The starting design is a nanobody against an NlpC/P60 family protein from the Terrabacteria group.

Target: MNVQETTNSQVSFSSKGAAIYQAALSQVGAIQDCTMLVTNALKSVGINYHDWPAGYMSLGTIVSASEAQPGDLIYYANGGMGLAHIAVYAGNGKAIHGGWLGNQTVVNSADIGSGAVYIRVK

Starting nanobody: QVQLQESGGGLVQAGGSLRLSCAVSGISLYRYDIYWYRQAPGKQRELVAIIFDDGIPIYADSAKGRFTISRDNTKNTVYLQMDNLKPEDTAVYYCNAYNDFESYWGQGTQVTVSS

Folding the sequences together gives this model.
């Protein structure tokens, strides 16, 4: 049987994404709101940005949930309490959230609230 | 009454290993994610590792390749195997049982790594 040999895939996931993910993960346990989590994570890639959650959509391009990678941002039009929310995708249907139970930064489901939009930071 | 009891800390030379345990009573671990944190003097508490209720782990960058988190739900216990320890791993290590409704903390166990 001839199996077409694929080249060793060196298509790396965005190095920005990996850095954003690690910076967000290092904040788990910190007391902060959701935008502070993301703002601090973006510093790892040289982006100094702080805004309402919807503003972070301007920092990259929309990707589908199926193509999402750790370090992509997730904007929620409704984070579950009628308020917009922003988080960092952690893979495997999980996300890193600031402003969770008692303003704590935690890892929880990426599938919360409504209106989720995934953003690949440029 | 819910209790998380860390154990297995101590003094160890650099390059050595320790196995921390977090024994849990008063709740069943099946429904909880377990976080290990550490805190060195004068520093903020930082994440070391998470093990989710389905057994999938996540490691902080400082722990990858050296630490292994595992759970034994039959013993209601979570473990942190720490290999190739470095002086910068010196800290009090805490376990935390978390779900969307509840968060429980242990009292911590001291790990000291001498150079």

Numbering runs sequentially along each chain, without an antibody scheme. Structures and outcomes are all computed, and no experiment backs them.

The nanobody sits across a target helix, loops and strands. Its Tyr35, Tyr37, Leu47 and Ile58 cover target Leu25, Val28 and Gly29, while Asp61 meets target Gln22. From CDR2, Ile50 and Phe52 rest on target Val107, and CDR3 reaches target Trp100, Leu101, Val106 and Asn108. Each mutant builds on the best design so far, the incumbent.

### Mutant 1

Arginine goes in place of both Ile50, which packs on target Val107, and Tyr98, which hydrogen-bonds to target Trp100 and lies against Leu101 and Val106. With these changes, binding is likely to be poorer. No reliable pose emerges, plausibly because both charges land on greasy surface.

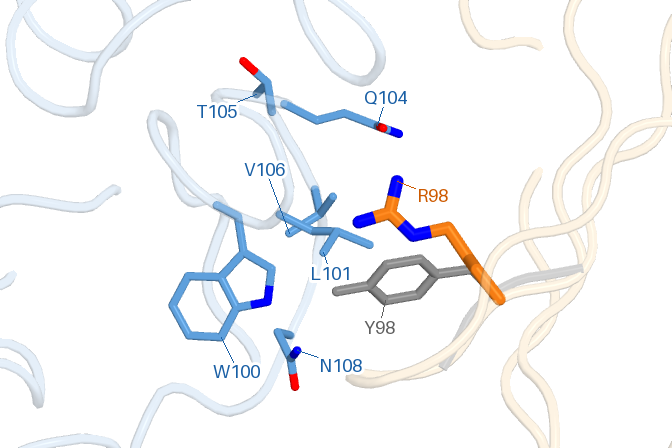
Arginine (orange) in place of Tyr98 (gray), laid onto the earlier pose, with target Trp100, Leu101 and Val106 in blue. Here and below, any dashes link polar atoms that lie close in one sampled model; a bond that most other predictions lack is treated as absent in the text.

### Mutant 2

Valine goes in place of Ile58, which rests on target Leu25, and threonine in place of Tyr98, beside target Trp100. Predicted affinity is lower than the incumbent's. The placement is uncertain, and the shorter side chains may leave hydrophobic surface uncovered.

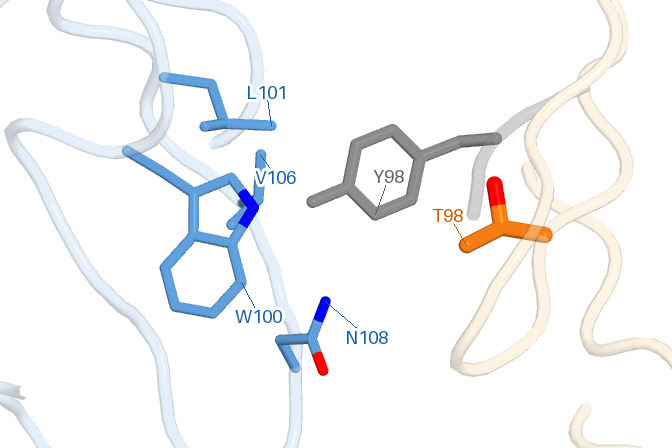
Threonine in place of Tyr98, with target Trp100, Leu101 and Val106.

### Mutant 3

This has aspartate in place of Ile56 and serine in place of Glu102, neither a steady contact. Judged against the incumbent, its modelled hold is firmer, so both changes stay.

Ser102 grazes target Leu101, and Asp56 has no steady partner. Tyr98 moves its hydrogen bond from target Trp100 to the Leu101 backbone and adds packing on Gln104, while binder Asp100 now bonds to Trp100. The benefit may come indirectly, from CDR3 resettling.

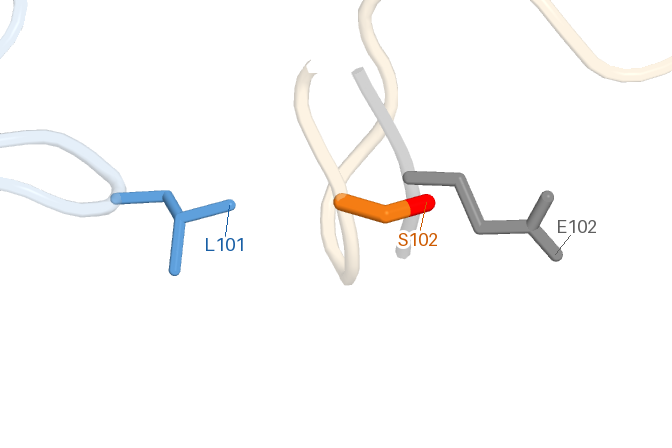
Serine in place of Glu102, with target Leu101.

### Mutant 4

Lysine goes in place of Tyr35, which packs on target Val28 and hydrogen-bonds to the Val107 backbone, and arginine in place of Asp100, which bonds to target Trp100 and Asn108. Methionine in place of Tyr59 and leucine in place of Asn96 alter glancing contacts with target Leu25 and Gln104, respectively.

Binding is likely to be much poorer. No dependable pose remains, perhaps because two hydrogen-bonding residues give way to long cations.

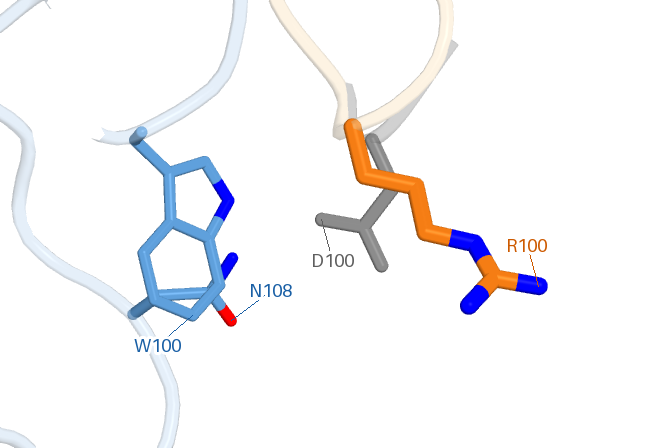
Arginine in place of Asp100, laid onto the earlier pose, with target Trp100 and Asn108.

### Mutant 5

Here we have serine in place of Tyr35 (on target Val28 and Val107), arginine in place of Ile50 (on Val107), leucine in place of Tyr98 (on the Trp100 patch) and isoleucine in place of Ser102 (grazing Leu101).

Predicted affinity is far lower, with no trustworthy pose. Losing a ring and adding a charge around target Val107 could explain it, though no change is isolated.

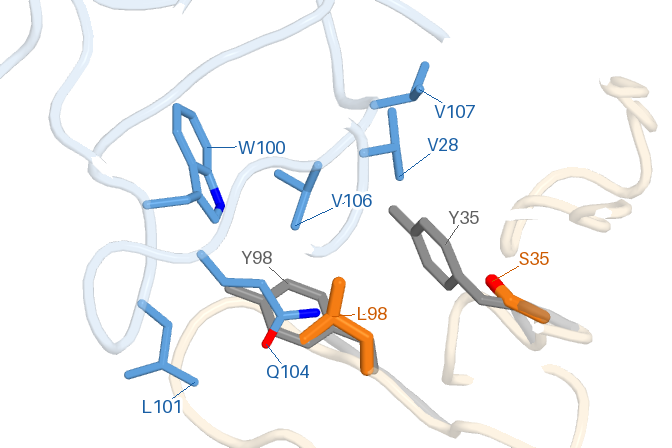
Leucine in place of Tyr98 and serine in place of Tyr35, laid onto the earlier pose, with target Val28, Trp100, Val106 and Val107.

### Mutant 6

Isoleucine goes in place of Tyr35 (on target Val28 and Val107), aspartate in place of Asn96 (brushing Gln104) and asparagine in place of Asp100 (bonded to Trp100 and Asn108). Against the incumbent, the modelled hold is far looser, and the pose is unresolved. Isoleucine lacks the hydroxyl for tyrosine's backbone bond, which makes it a suspect.

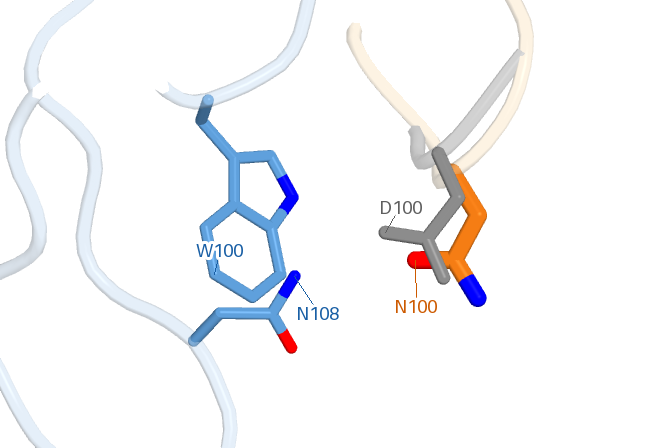
Asparagine in place of Asp100, laid onto the earlier pose, with target Trp100 and Asn108.

### Mutant 7

All the changes are in CDR3: proline in place of Asn96 (brushing target Gln104), tryptophan in place of Tyr98 (on the Trp100 patch), threonine in place of Asp100 (bonded to Trp100 and Asn108) and aspartate in place of Ser102 (grazing Leu101).

If these are made, binding is likely to be much poorer. There is no credible placement. Proline may distort the loop's base, and tryptophan may crowd the patch.

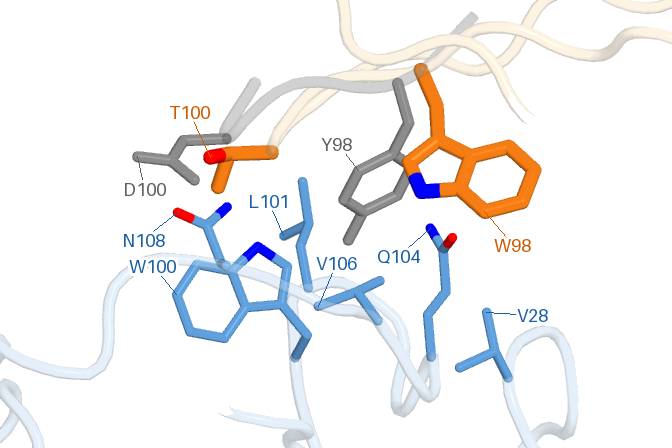
Tryptophan in place of Tyr98 and threonine in place of Asp100, with target Trp100, Val106 and Asn108.

### Mutant 8

Leucine goes in place of Ile50, on target Val107, and arginine in place of Ser103, which skims target Leu101 and Gln104. Predicted affinity is far lower, and no pose is convincing. Arginine may be too bulky, or leucine's different branching may fit poorly.

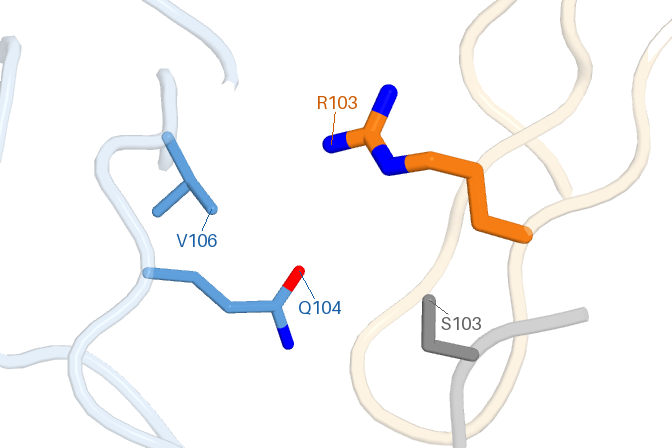
Arginine in place of Ser103, with target Gln104 and Val106.

### Mutant 9

This takes isoleucine in place of Leu29 (no steady contact), asparagine in place of Asp33 (grazing target Val107) and leucine in place of Tyr98 (on Trp100, Leu101, Gln104 and Val106). Judged against the incumbent, the modelled hold is firmer, and all three carry forward.

Leu98 packs only on target Val106, Asn33 brushes Val107 and Asn108, and Ile29 stays clear. Binder Asp100 loses its bond to Trp100, but Asp54 gains a salt bridge with target Lys94, which may offset the losses. Leu98 evidently need not doom a design like mutant 5.

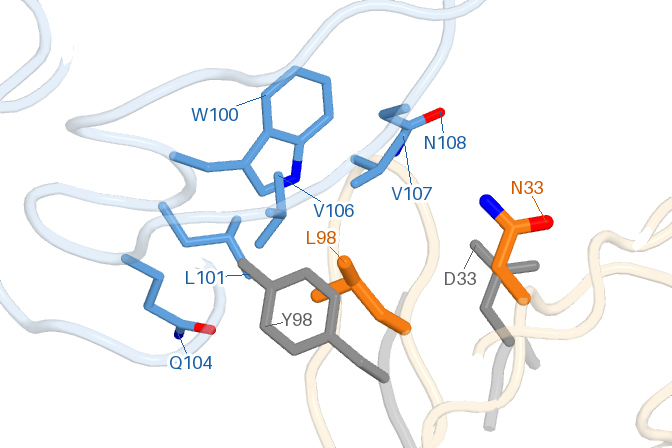
Leucine in place of Tyr98 and asparagine in place of Asp33, with target Val106, Val107 and Asn108.

### Mutant 10

Phenylalanine goes in place of Leu98, on target Val106, and leucine in place of Ser102, which grazes target Leu101. Binding is likely to be poorer.

Phe98 packs on target Trp100 and Val106, binder Asp100 adds a backbone hydrogen bond to Trp100, and Leu102 has no steady contact. The contacts don't explain the decline.

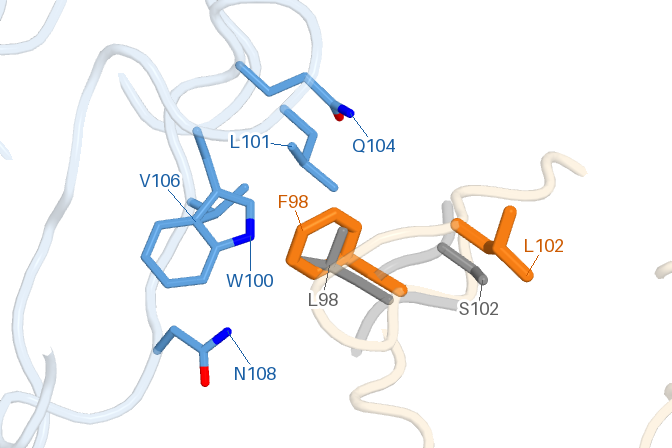
Phenylalanine in place of Leu98 and leucine in place of Ser102, with target Trp100, Leu101 and Val106.

### Mutant 11

Arginine goes in place of Tyr35 (on target Val28 and Val107), tryptophan in place of Phe52 (on Lys94 and Val107), glutamate in place of Leu98 (on Val106) and glutamine in place of Phe101 (grazing Leu101). Predicted affinity is far lower, with no settled pose. Charges facing valines are a likely cause.

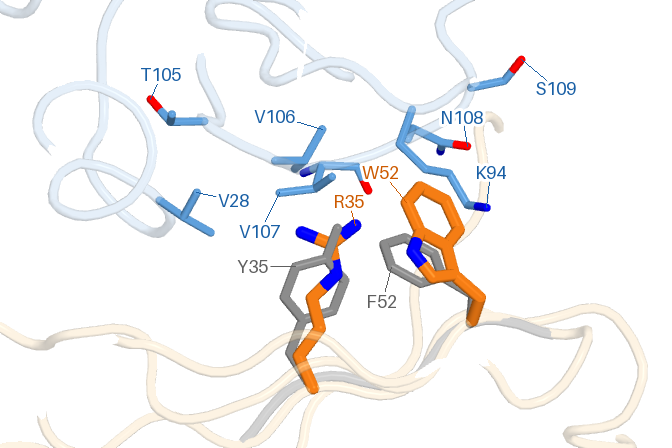
Arginine in place of Tyr35 and tryptophan in place of Phe52, laid onto the earlier pose, with target Val28, Lys94 and Val107.

### Mutant 12

These changes alter light contacts: asparagine in place of Asp56 (near target Lys94), glutamate in place of Asp100 (near Trp100, Leu101 and Asn108) and threonine in place of Ser103 (near Leu101 and Gln104). Against the incumbent, the modelled hold is looser.

Thr103 hydrogen-bonds to target Gln104, and the Asn99 backbone to target Trp100. However, Asn56 loses touch with Lys94 and Glu100 with Asn108. Removing a negative charge near the lysine may outweigh the new bonds.

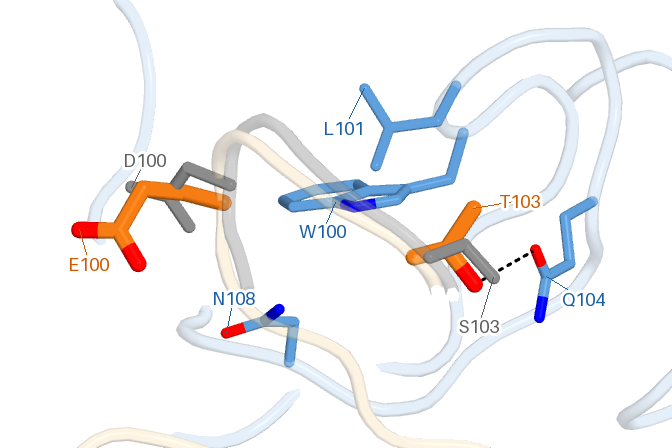
Glutamate in place of Asp100 and threonine in place of Ser103, with target Trp100, Gln104 and Asn108.

### Mutant 13

Glutamine goes in place of Phe52, which packs on target Lys94 and Val107, and glycine in place of Ser103, which skims target Leu101 and Gln104. Binding is likely to be much poorer, and the placement is unreliable. Glutamine probably cannot replace the ring's flat nonpolar face, while glycine may loosen CDR3.

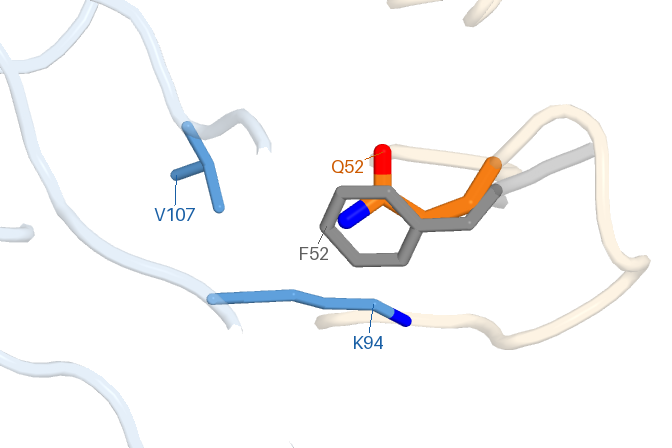
Glutamine in place of Phe52, with target Lys94 and Val107.

### Mutant 14

Serine goes in place of Tyr30, which has no steady contact, and methionine in place of Leu98, on target Val106. Predicted affinity is higher, making this the incumbent. Ser30 stays clear, while Met98 reaches target Leu101 as well as Val106. Its flexible chain may follow the patch better, though the serine could also contribute.

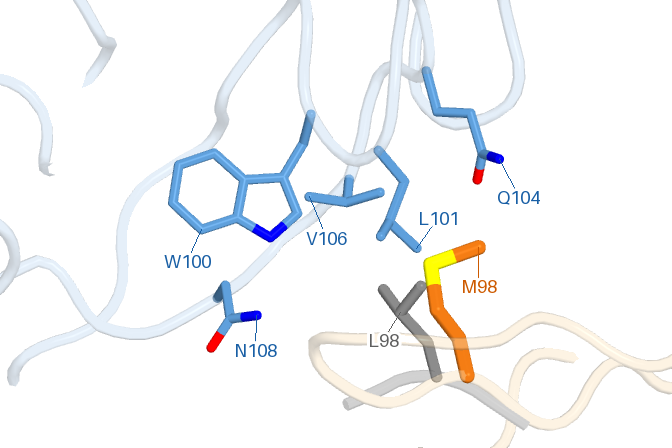
Methionine in place of Leu98, with target Leu101 and Val106.

### Mutant 15

Methionine goes in place of Ile34 and threonine in place of Pro57, neither a steady contact. With them come leucine in place of Met98 (on target Leu101 and Val106) and asparagine in place of Asp100 (brushing Trp100, Leu101 and Asn108). Judged against the incumbent, the modelled hold is firmer, and all four stay.

Met34 and Thr57 make no steady contact. Leu98 packs on target Trp100 and Val106, while Asn100 lies against Trp100 and hydrogen-bonds to Asn108. The Asn99 backbone bonds to target Trp100, and Ser103 to target Gln104. A neutral amide may sit more comfortably beside the indole than a carboxylate, but the credit cannot be separated.

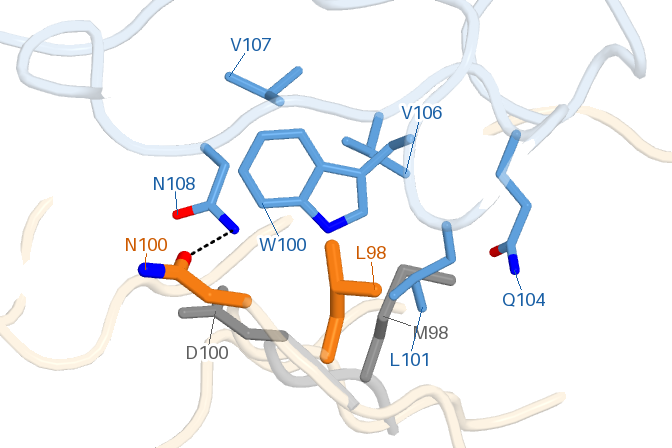
Leucine in place of Met98 and asparagine in place of Asp100, with target Trp100, Val106 and Asn108.

### Mutant 16

Lysine goes in place of both Asp54 (paired with target Lys94) and Asn100 (on Trp100 and Asn108), with leucine in place of Phe101 (grazing target Leu101). If these changes are made, binding is likely to be much poorer.

Lys54 has no steady contact, Lys100 keeps the Trp100 packing but loses the Asn108 bond, and the new leucine still only grazes. Trading a salt bridge for like charges is probably costly.

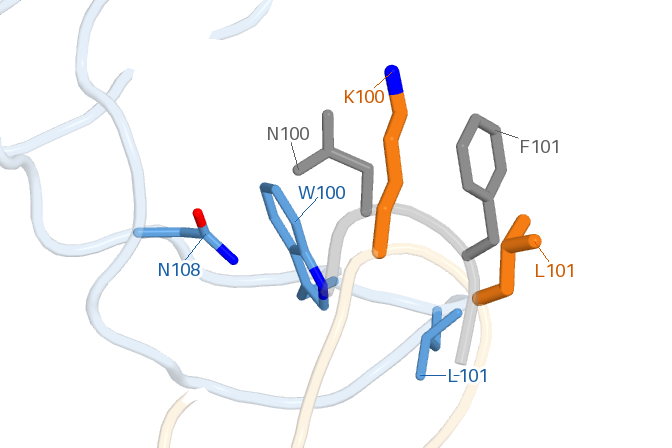
Lysine in place of Asn100 and leucine in place of Phe101, with target Trp100, Leu101 and Asn108.

### The resulting design

Mutant 15 is the best overall, with a confidently modelled interface and far better predicted binding than the start.

Final nanobody: QVQLQESGGGLVQAGGSLRLSCAVSGISISRYNMYWYRQAPGKQRELVAIIFDDGDTIYADSAKGRFTISRDNTKNTVYLQMDNLKPEDTAVYYCNALNNFSSYWGQGTQVTVSS

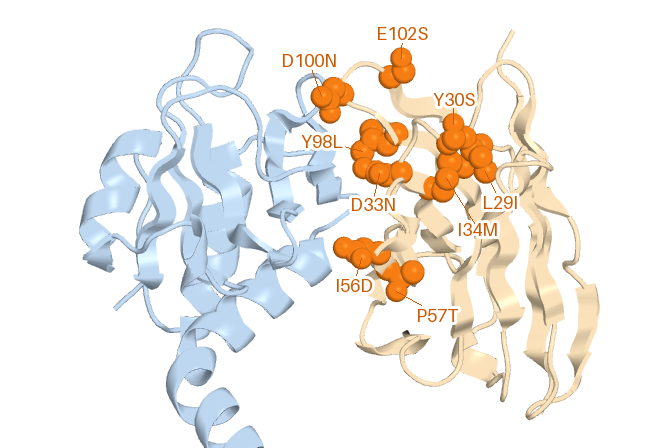
The final complex, with the target pale blue, the binder pale orange and side chains that differ from the start as orange spheres.

Because changes always came in groups, individual preferences are inferences. The predictions favor a hydrophobic core: binder Tyr35, Tyr37, Leu47 and Ile58 over target Leu25 and Val28, with Ile50 and Phe52 on target Val107. Tyr35 also supplies a hydrogen bond to the Val107 backbone. Position 98 does best with leucine or methionine against target Val106.

Around that core, they favor aspartates at 54 and 56, both salt-bridged to target Lys94 in the final model, and asparagines at 33 and 100, both bonded to target Asn108. Small serines suit 102 and 103, the latter bonding to target Gln104.

Avoid charges on the hydrophobic patches and positive charge near target Lys94. Be wary too of replacing Tyr35, Ile50 or Phe52, since every mutant that did so lost its reliable pose.